The target is a fungal protein, from the sordariomyceta, that contains a ribosomal protein/NADH dehydrogenase domain. Its site combines several beta strands, a helical face and the loops nearby, and the binder is an antibody Fv.

Target sequence: MSGKYAFTKALKEVRFLFCQTGEHSAATRSFVARAYPTMKKNNPQTPILLREAAGTLPKVYARYEFGVEKSQSLEGLSDKQIEDTVTTLVKNGA

Starting design: VH: EVQLVESGGGLVQPGGSLRLSCATSGYTFTDYYIHWMRQAPGKGLEWVAGIYPGDGKTSHNQRFMDRFTISVDKSTSTAYMQMNSLRAEDTAVYYCARPGSGEWYDLGKYKIVWGQGTLVTVSS VL: DIQMTQSPSSLSASVGDRVTITCRASQDISGLLNWYQQKPGKAPKLLIYYAAILPSGVPSRFSGSGSGTDYTLTISSLQPEDFATYYCQQTLKYPYTFGQGTKVEIK

This is the structural model for those sequences.
Amino acid sequence: MSGKYAFTKALKEVRFLFCQTGEHSAATRSFVARAYPTMKKNNPQTPILLREAAGTLPKVYARYEFGVEKSQSLEGLSDKQIEDTVTTLVKNGA
Amino acid sequence: EVQLVESGGGLVQPGGSLRLSCATSGYTFTDYYIHWMRQAPGKGLEWVAGIYPGDGKTSHNQRFMDRFTISVDKSTSTAYMQMNSLRAEDTAVYYCARPGSGEWYDLGKYKIVWGQGTLVTVSS
Amino acid sequence: DIQMTQSPSSLSASVGDRVTITCRASQDISGLLNWYQQKPGKAPKLLIYYAAILPSGVPSRFSGSGSGTDYTLTISSLQPEDFATYYCQQTLKYPYTFGQGTKVEIK
């Protein structure tokens, strides 16, 4: 567990955007619920921000050094596919 | 300071109507959901409806939908619940609440701000 | 609608006891569950969200666990201020249903 979600040092923040009520965001909400404690424990200095807004399709953003930003749609992905997508963004850098 | 204050409760006879207000202050009204809950005396909590003032989209508990409707007035930062065709079983304290989900937040700082409630009594 | 069933409906306990309250959903809610504490005449207070996340300012003696349909709120060492009614609420989909409540009383 100590190595799981070990963020690359270039990563400055992670943001999750999703809908509070839509089934299309349910997997993203579930992923955040189970993964956030480990992410925060292993990366206490890195902001992990959430926003829930009506009608918003689920999306993850990673901001890196020098203002570089990447994002990925999470629409239609399972909890496991979301985990793999997020892991790529937070471990592999810009 | 974030505050939500309910008003408009009171005594009403069966078949009557009331409009409840949830006046908000201390935050950007259009950035957060507002939810209505109720609690009958000595009973548990029940979710009634929610609205996102930013786009006006609502969600309703279907068991109340044709009798209870919610709306907002952005100019006064106030949410409303219109209750029609009231029945004795609608006697309850009605709360509004604002979750911390309208702007970017750290999950460890998530809060839900509740009003103190307004009592509706439906009795002949 | 997703039905939420709490157990027990009430319990009596002494200061210092370990208290466990369970909440069962009629279908998988994928960890999307809040716990609330409510004292008489007061609005509910959030204790736990997303099944296990403790908000800042909530005492560490409170914890949540569970997955799927079965969830647990634990108070590791009951304090005088913890005598209250506790509710779970699913937040997977509307209507965001609550459990019927568990009253924790002084023994």

All structures and binding changes here are computed, not measured in the lab. Binder residues carry H: or L: for the heavy or light chain, target residues have no prefix, and numbering runs sequentially along each chain.

At the start, CDR-H3 pairs its backbone with the target strand at Leu50 and Glu52, while H:Trp104 lies across the sheet. The light chain meets the helix around Arg29 and Ala33. Each trial edits the best design so far, called the working design.

Is a variant with aspartate in place of H:Glu103, isoleucine in place of H:Asp106 and lysine in place of L:Tyr50 predicted to be the better binder? No, it is predicted to be worse. H:Asp106 originally bonds to Tyr36 and forms a salt bridge with Lys40, while L:Tyr50 covers Val32 and Ala33 and bonds to Glu52. The variant cannot be placed reliably on the target, so its contacts are unknown.

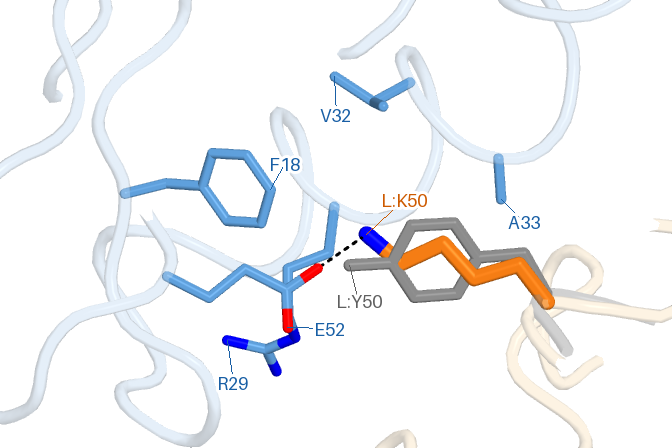
Lysine (orange) in place of L:Tyr50 (gray), with target residues Phe18, Arg29, Val32, Ala33 and Glu52 in blue. These views use one predicted model apiece and draw its polar contacts as dashes; the discussion ignores those that don't recur across predictions.

True or false: arginine in place of H:Gly102 and lysine in place of H:Asp106 loosen predicted binding? True, so both are dropped. H:Arg102 loses glycine's backbone hydrogen bond to Arg51, and H:Lys106 gives up the links to Tyr36 and Lys40. Either loss could outweigh the packing gained elsewhere.

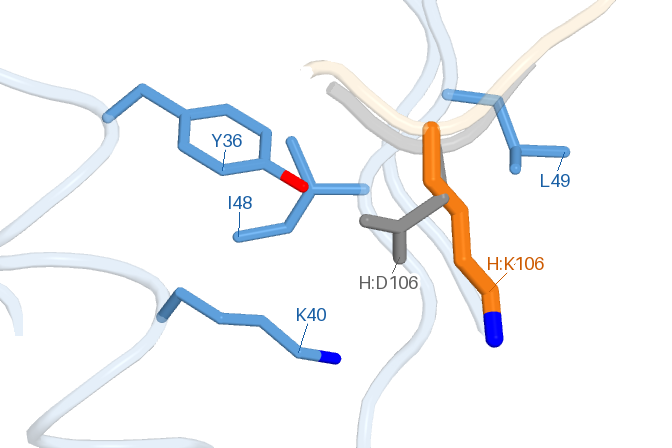
Lysine in place of H:Asp106, near Tyr36, Lys40, Ile48 and Leu49.

How would glycine in place of L:Ile53 change engagement with the target? It weakens predicted engagement. Isoleucine rests against Pro37, which glycine has no side chain to reach. The salt bridge from H:Asp106 to Lys40 also disappears, so the cost may extend beyond that hydrophobic contact.

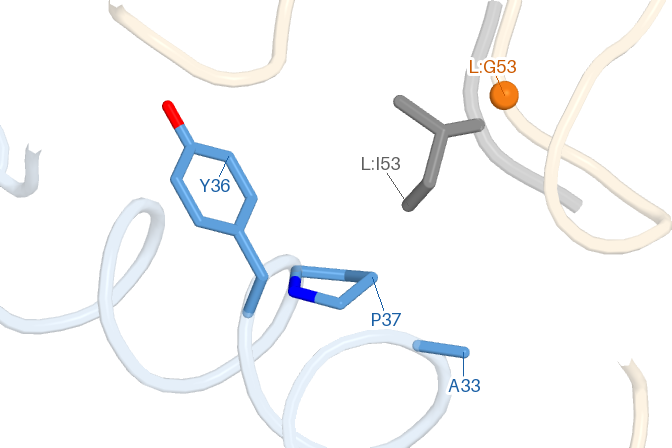
Glycine in place of L:Ile53, near Ala33, Tyr36 and Pro37.

Do glutamine in place of H:Tyr33, phenylalanine in place of L:Tyr50 and lysine in place of L:Tyr96 strengthen, weaken or preserve binding? They roughly preserve it, by this prediction, and the working design stays unchanged. Phenylalanine still covers Val32 and Ala33 but lacks the hydroxyl that bonds to Glu52. Glutamine trades contacts with Gln20 and Ala54 for a hydrogen bond to Thr21. Lysine keeps the Thr21 packing but brings a positive charge near Arg29. New packing of H:Tyr105 against Arg51 may help offset the losses.

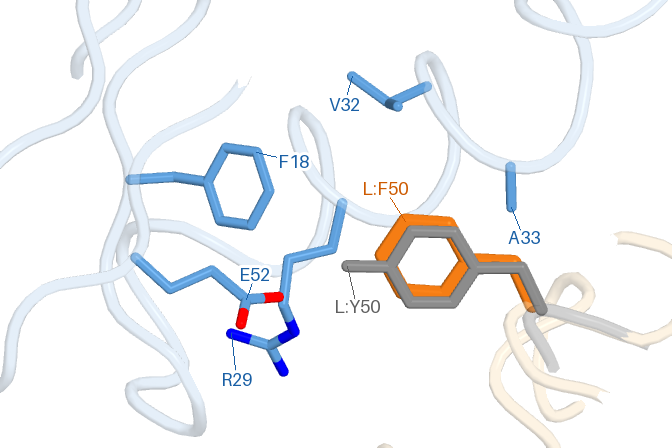
Phenylalanine in place of L:Tyr50, near Val32, Ala33 and Glu52.

Do valine in place of H:Leu107 and lysine in place of L:Ser30 make a better predicted binder? Yes, and both join the working design. Valine keeps leucine's contacts with Tyr36 and Leu50, and adds both packing and a backbone hydrogen bond with Ile48. Its shorter side chain may let the loop settle closer to the strand. L:Lys30 simply retains a backbone bond to the target's Ser30, although the trial does not separate the edits.

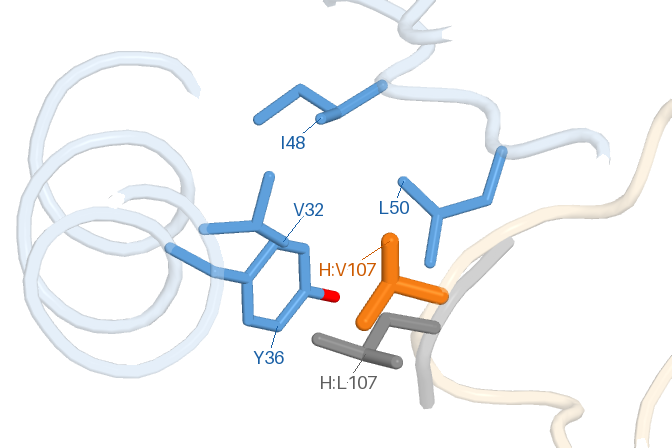
Valine in place of H:Leu107, near Val32, Tyr36, Ile48 and Leu50.

True or false: tyrosine in place of H:Pro99, lysine in place of H:Asp106 and glutamate in place of H:Gly108 loosen predicted binding? False; it tightens, and all three carry forward. Glutamate forms a hydrogen bond with Tyr36, which glycine only grazes, while H:Tyr99, like proline, just brushes Gln20. H:Lys106 makes only glancing contacts, but the aspartate it replaces has already lost its salt bridge in this working design, so the swap may cost less than before.

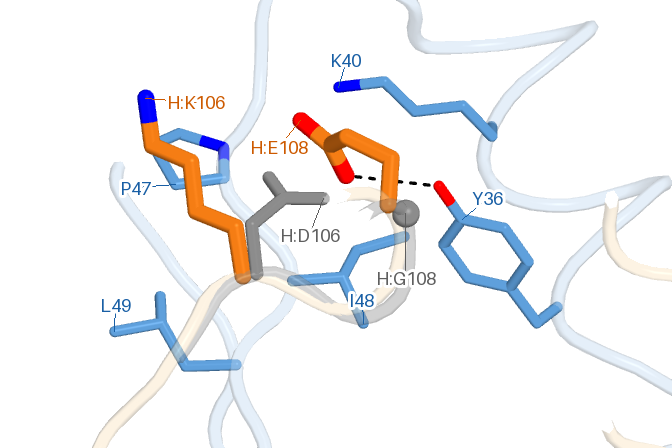
Lysine in place of H:Asp106 and glutamate in place of H:Gly108, near Tyr36, Lys40 and Ile48.

How would leucine in place of H:Gly100, threonine in place of H:Tyr105 and glutamate in place of L:Tyr94 change engagement? They greatly weaken it in the prediction. Threonine keeps the backbone bond to Leu50 but loses tyrosine's packing there and its bond to Glu52. Glutamate scarcely reaches Thr21, where L:Tyr94 rests, and L:Tyr49 also lets go of Glu52. Leucine's new contacts with Gln20 and Glu52 apparently cannot compensate.

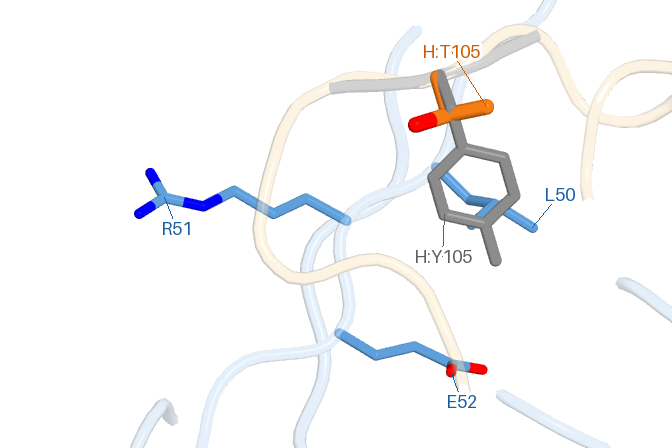
Threonine in place of H:Tyr105, near Leu50, Arg51 and Glu52.

What is the best estimate for proline in place of L:Leu32: stronger, weaker or preserved binding? Weaker, as modelled. Leucine lies against Arg29, whereas proline hardly meets it, and L:Thr91 and L:Leu92 both lose their backbone bonds to that arginine. Leucine may hold the long, flexible side chain in position for those partners.

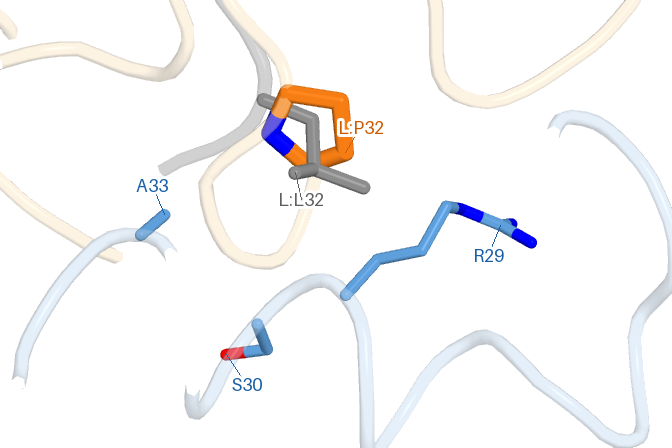
Proline in place of L:Leu32, near Arg29, Ser30 and Ala33.

Is the variant with tryptophan in place of L:Tyr96 predicted to bind better? Yes, and it becomes the working design. The tyrosine by now only skims Gln20 and Thr21, while the larger ring presses against Gln20, probably filling the space better. H:His35 gains a hydrogen bond to Gln20 and L:Thr91 gains one to Arg29, though other bonds to Glu52 and Arg29 are lost.

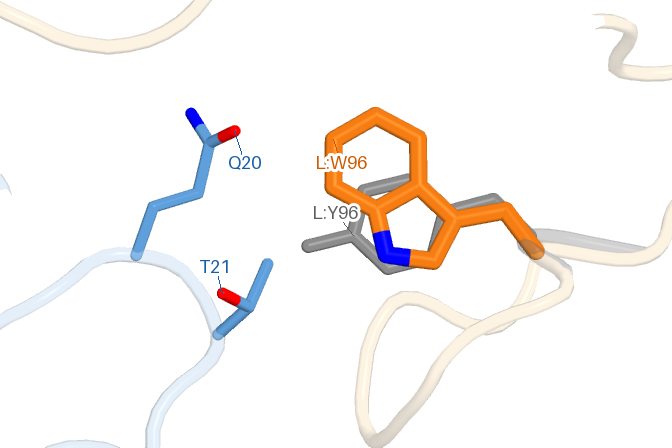
Tryptophan in place of L:Tyr96, near Gln20 and Thr21.

True or false: tryptophan in place of H:Tyr52, leucine in place of H:Asp55 and tyrosine in place of L:Thr91 reduce predicted affinity? True, and none is kept. Tryptophan extends the packing from Ala54 to Ala53, and leucine brushes Ala54. But L:Tyr91 retains only the backbone bond to Arg29, and losing threonine's side-chain bond may matter more than the added hydrophobic surface.

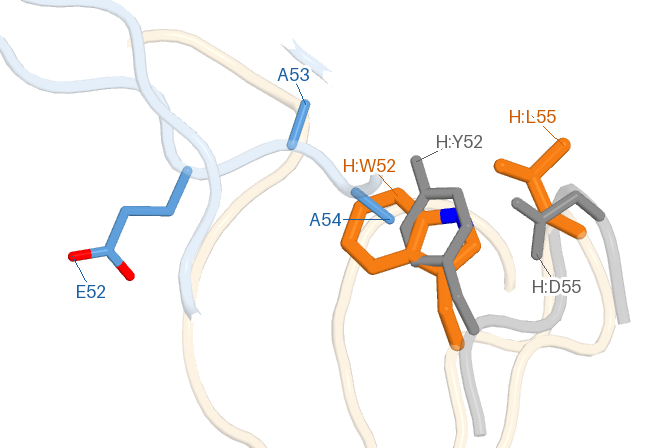
Tryptophan in place of H:Tyr52 and leucine in place of H:Asp55, near Glu52, Ala53 and Ala54.

What would arginine in place of L:Tyr50 and methionine in place of L:Leu92 do to engagement? Predicted engagement falls sharply. Arginine gains a salt bridge to Glu52 and contact with Phe18, but leaves Val32. Methionine finds no lasting partner, and L:Thr91 loses its bonds to Arg29. A new positive charge may unsettle that nearby arginine, even while pairing well with Glu52.

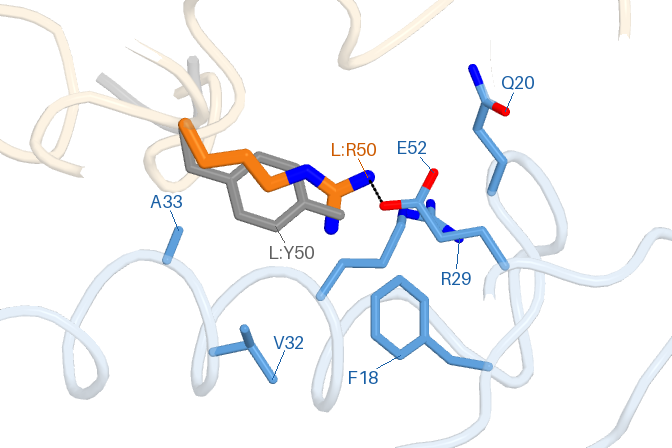
Arginine in place of L:Tyr50, near Phe18, Arg29, Val32 and Glu52.

Would aspartate in place of H:Ser101 and isoleucine in place of H:Val107 strengthen, weaken or preserve binding? They weaken it greatly, by this computed estimate. Aspartate maintains the backbone bond to Glu52 but puts an acid near an acid. Isoleucine still meets Tyr36 and Leu50, yet loses both the packing and the backbone bond with Ile48, suggesting little room for its extra carbon.

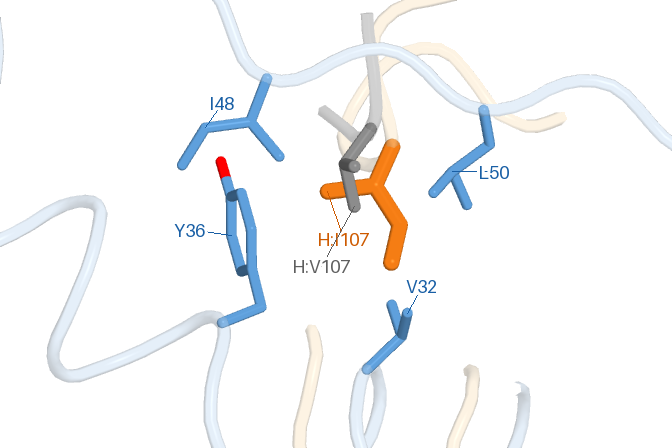
Isoleucine in place of H:Val107, near Val32, Tyr36, Ile48 and Leu50.

Is a design with histidine in place of H:Tyr33, isoleucine in place of H:Val107 and valine in place of L:Tyr50 predicted to be better? No, far worse. Histidine bonds to Gln20 but gives up Ala54, and valine reaches Ala33 without Val32. Isoleucine again loses Ile48, which adds to the suspicion against it, though it is never tested alone.

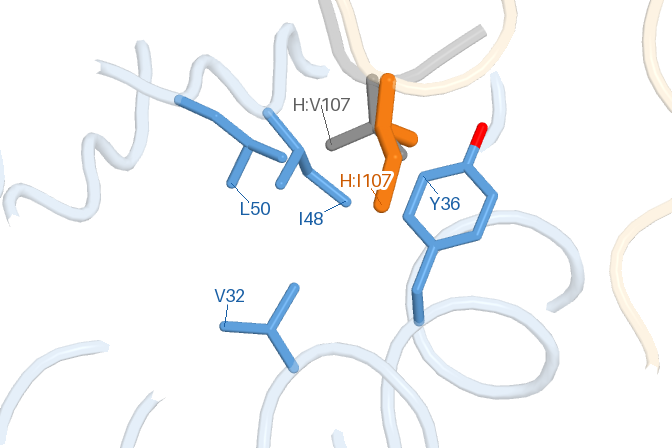
Isoleucine in place of H:Val107, drawn with Val32, Tyr36, Ile48 and Leu50.

True or false: asparagine in place of H:Asp55 loosens predicted binding? False; it is roughly equal, and aspartate stays. Neither side chain holds a steady contact with the target, which probably explains why removing the charge matters so little.

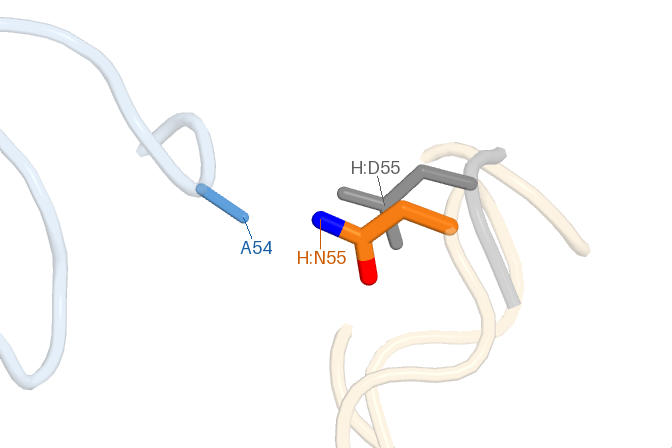
Asparagine in place of H:Asp55, drawn with Ala54.

How would serine in place of H:Tyr99 and glutamine in place of L:Leu92 alter engagement? It is predicted to be much weaker. Serine gains a hydrogen bond to Gln20, but H:His35 loses its own. Glutamine only grazes Arg29, and L:Thr91 loses its bonds there. The replaced residues touch the target lightly, so their value may lie in supporting their neighbours.

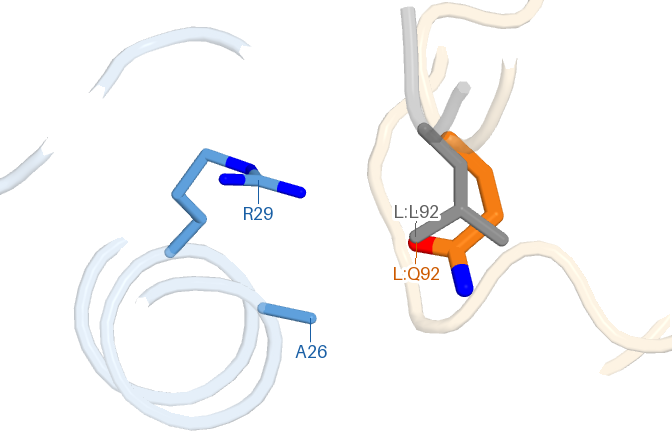
Glutamine in place of L:Leu92, near Ala26 and Arg29.

Are glycine in place of H:Ser101 and isoleucine in place of H:Tyr105 expected to strengthen, weaken or preserve binding? They strengthen it, by this prediction, and both are kept. The backbone bonds to Glu52 and Leu50 persist, and isoleucine, a branched residue well suited to strands, adds packing against Leu50. Unedited H:Tyr110 now lies against both target residues and bonds to Glu52, perhaps because the smaller side chains make room.

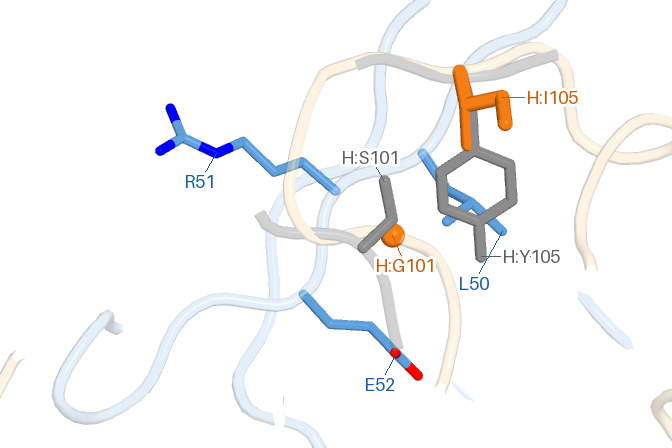
Isoleucine in place of H:Tyr105 and glycine in place of H:Ser101, near Leu50, Arg51 and Glu52.

Do histidine in place of H:Tyr32 and tyrosine in place of H:Ile105 give a better predicted binder? No, a worse one. Neither residue at H:32 steadily contacts the target. Tyrosine at H:105 keeps the backbone bond and packing with Leu50, but H:Tyr110 loses its hold on Leu50 and Glu52. That fits the idea that the two rings compete for space.

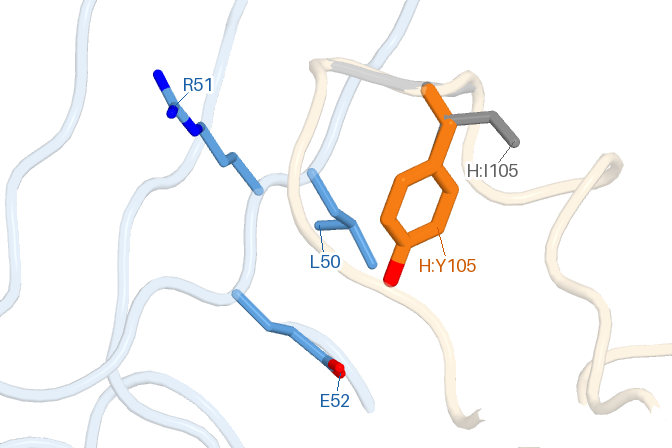
Tyrosine in place of H:Ile105, near Leu50, Arg51 and Glu52.

The best design overall carries H:Tyr99, H:Gly101, H:Ile105, H:Lys106, H:Val107, H:Glu108, L:Lys30 and L:Trp96. It is predicted to bind far better than the start, and its interface is modelled with confidence.

Final design: VH: EVQLVESGGGLVQPGGSLRLSCATSGYTFTDYYIHWMRQAPGKGLEWVAGIYPGDGKTSHNQRFMDRFTISVDKSTSTAYMQMNSLRAEDTAVYYCARYGGGEWIKVEKYKIVWGQGTLVTVSS VL: DIQMTQSPSSLSASVGDRVTITCRASQDIKGLLNWYQQKPGKAPKLLIYYAAILPSGVPSRFSGSGSGTDYTLTISSLQPEDFATYYCQQTLKYPWTFGQGTKVEIK

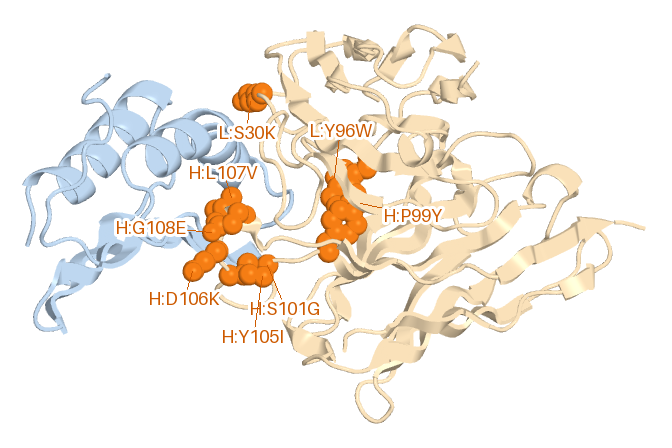
The whole final complex, with the target pale blue, the binder pale orange and side chains that differ from the start as orange spheres.

Against this target, the predictions favor a CDR-H3 that pairs its backbone with Ile48, Leu50 and Glu52. Compact hydrophobic side chains suit that stretch: valine at H:107, and isoleucine at H:105 alongside glycine at H:101, with H:Tyr110 reaching the strand. H:Trp104 spreads a large aromatic surface across the sheet, though no edit tests it, and H:Glu108 offers Tyr36 a hydrogen-bond partner.

Around that core, they favor aromatic rings at H:33, L:94 and especially L:96, where tryptophan meets the Gln20 and Thr21 loop. The helix is best served by an aromatic at L:50, hydrophobic side chains at L:32 and L:53, and threonine at L:91 bonding to Arg29. They argue against proline at L:32 and glycine at L:53 and, less certainly because the edits come in groups, against positive charge at L:50, anything larger than valine at H:107, and new contacts that cost the hydrogen bonds to Arg29.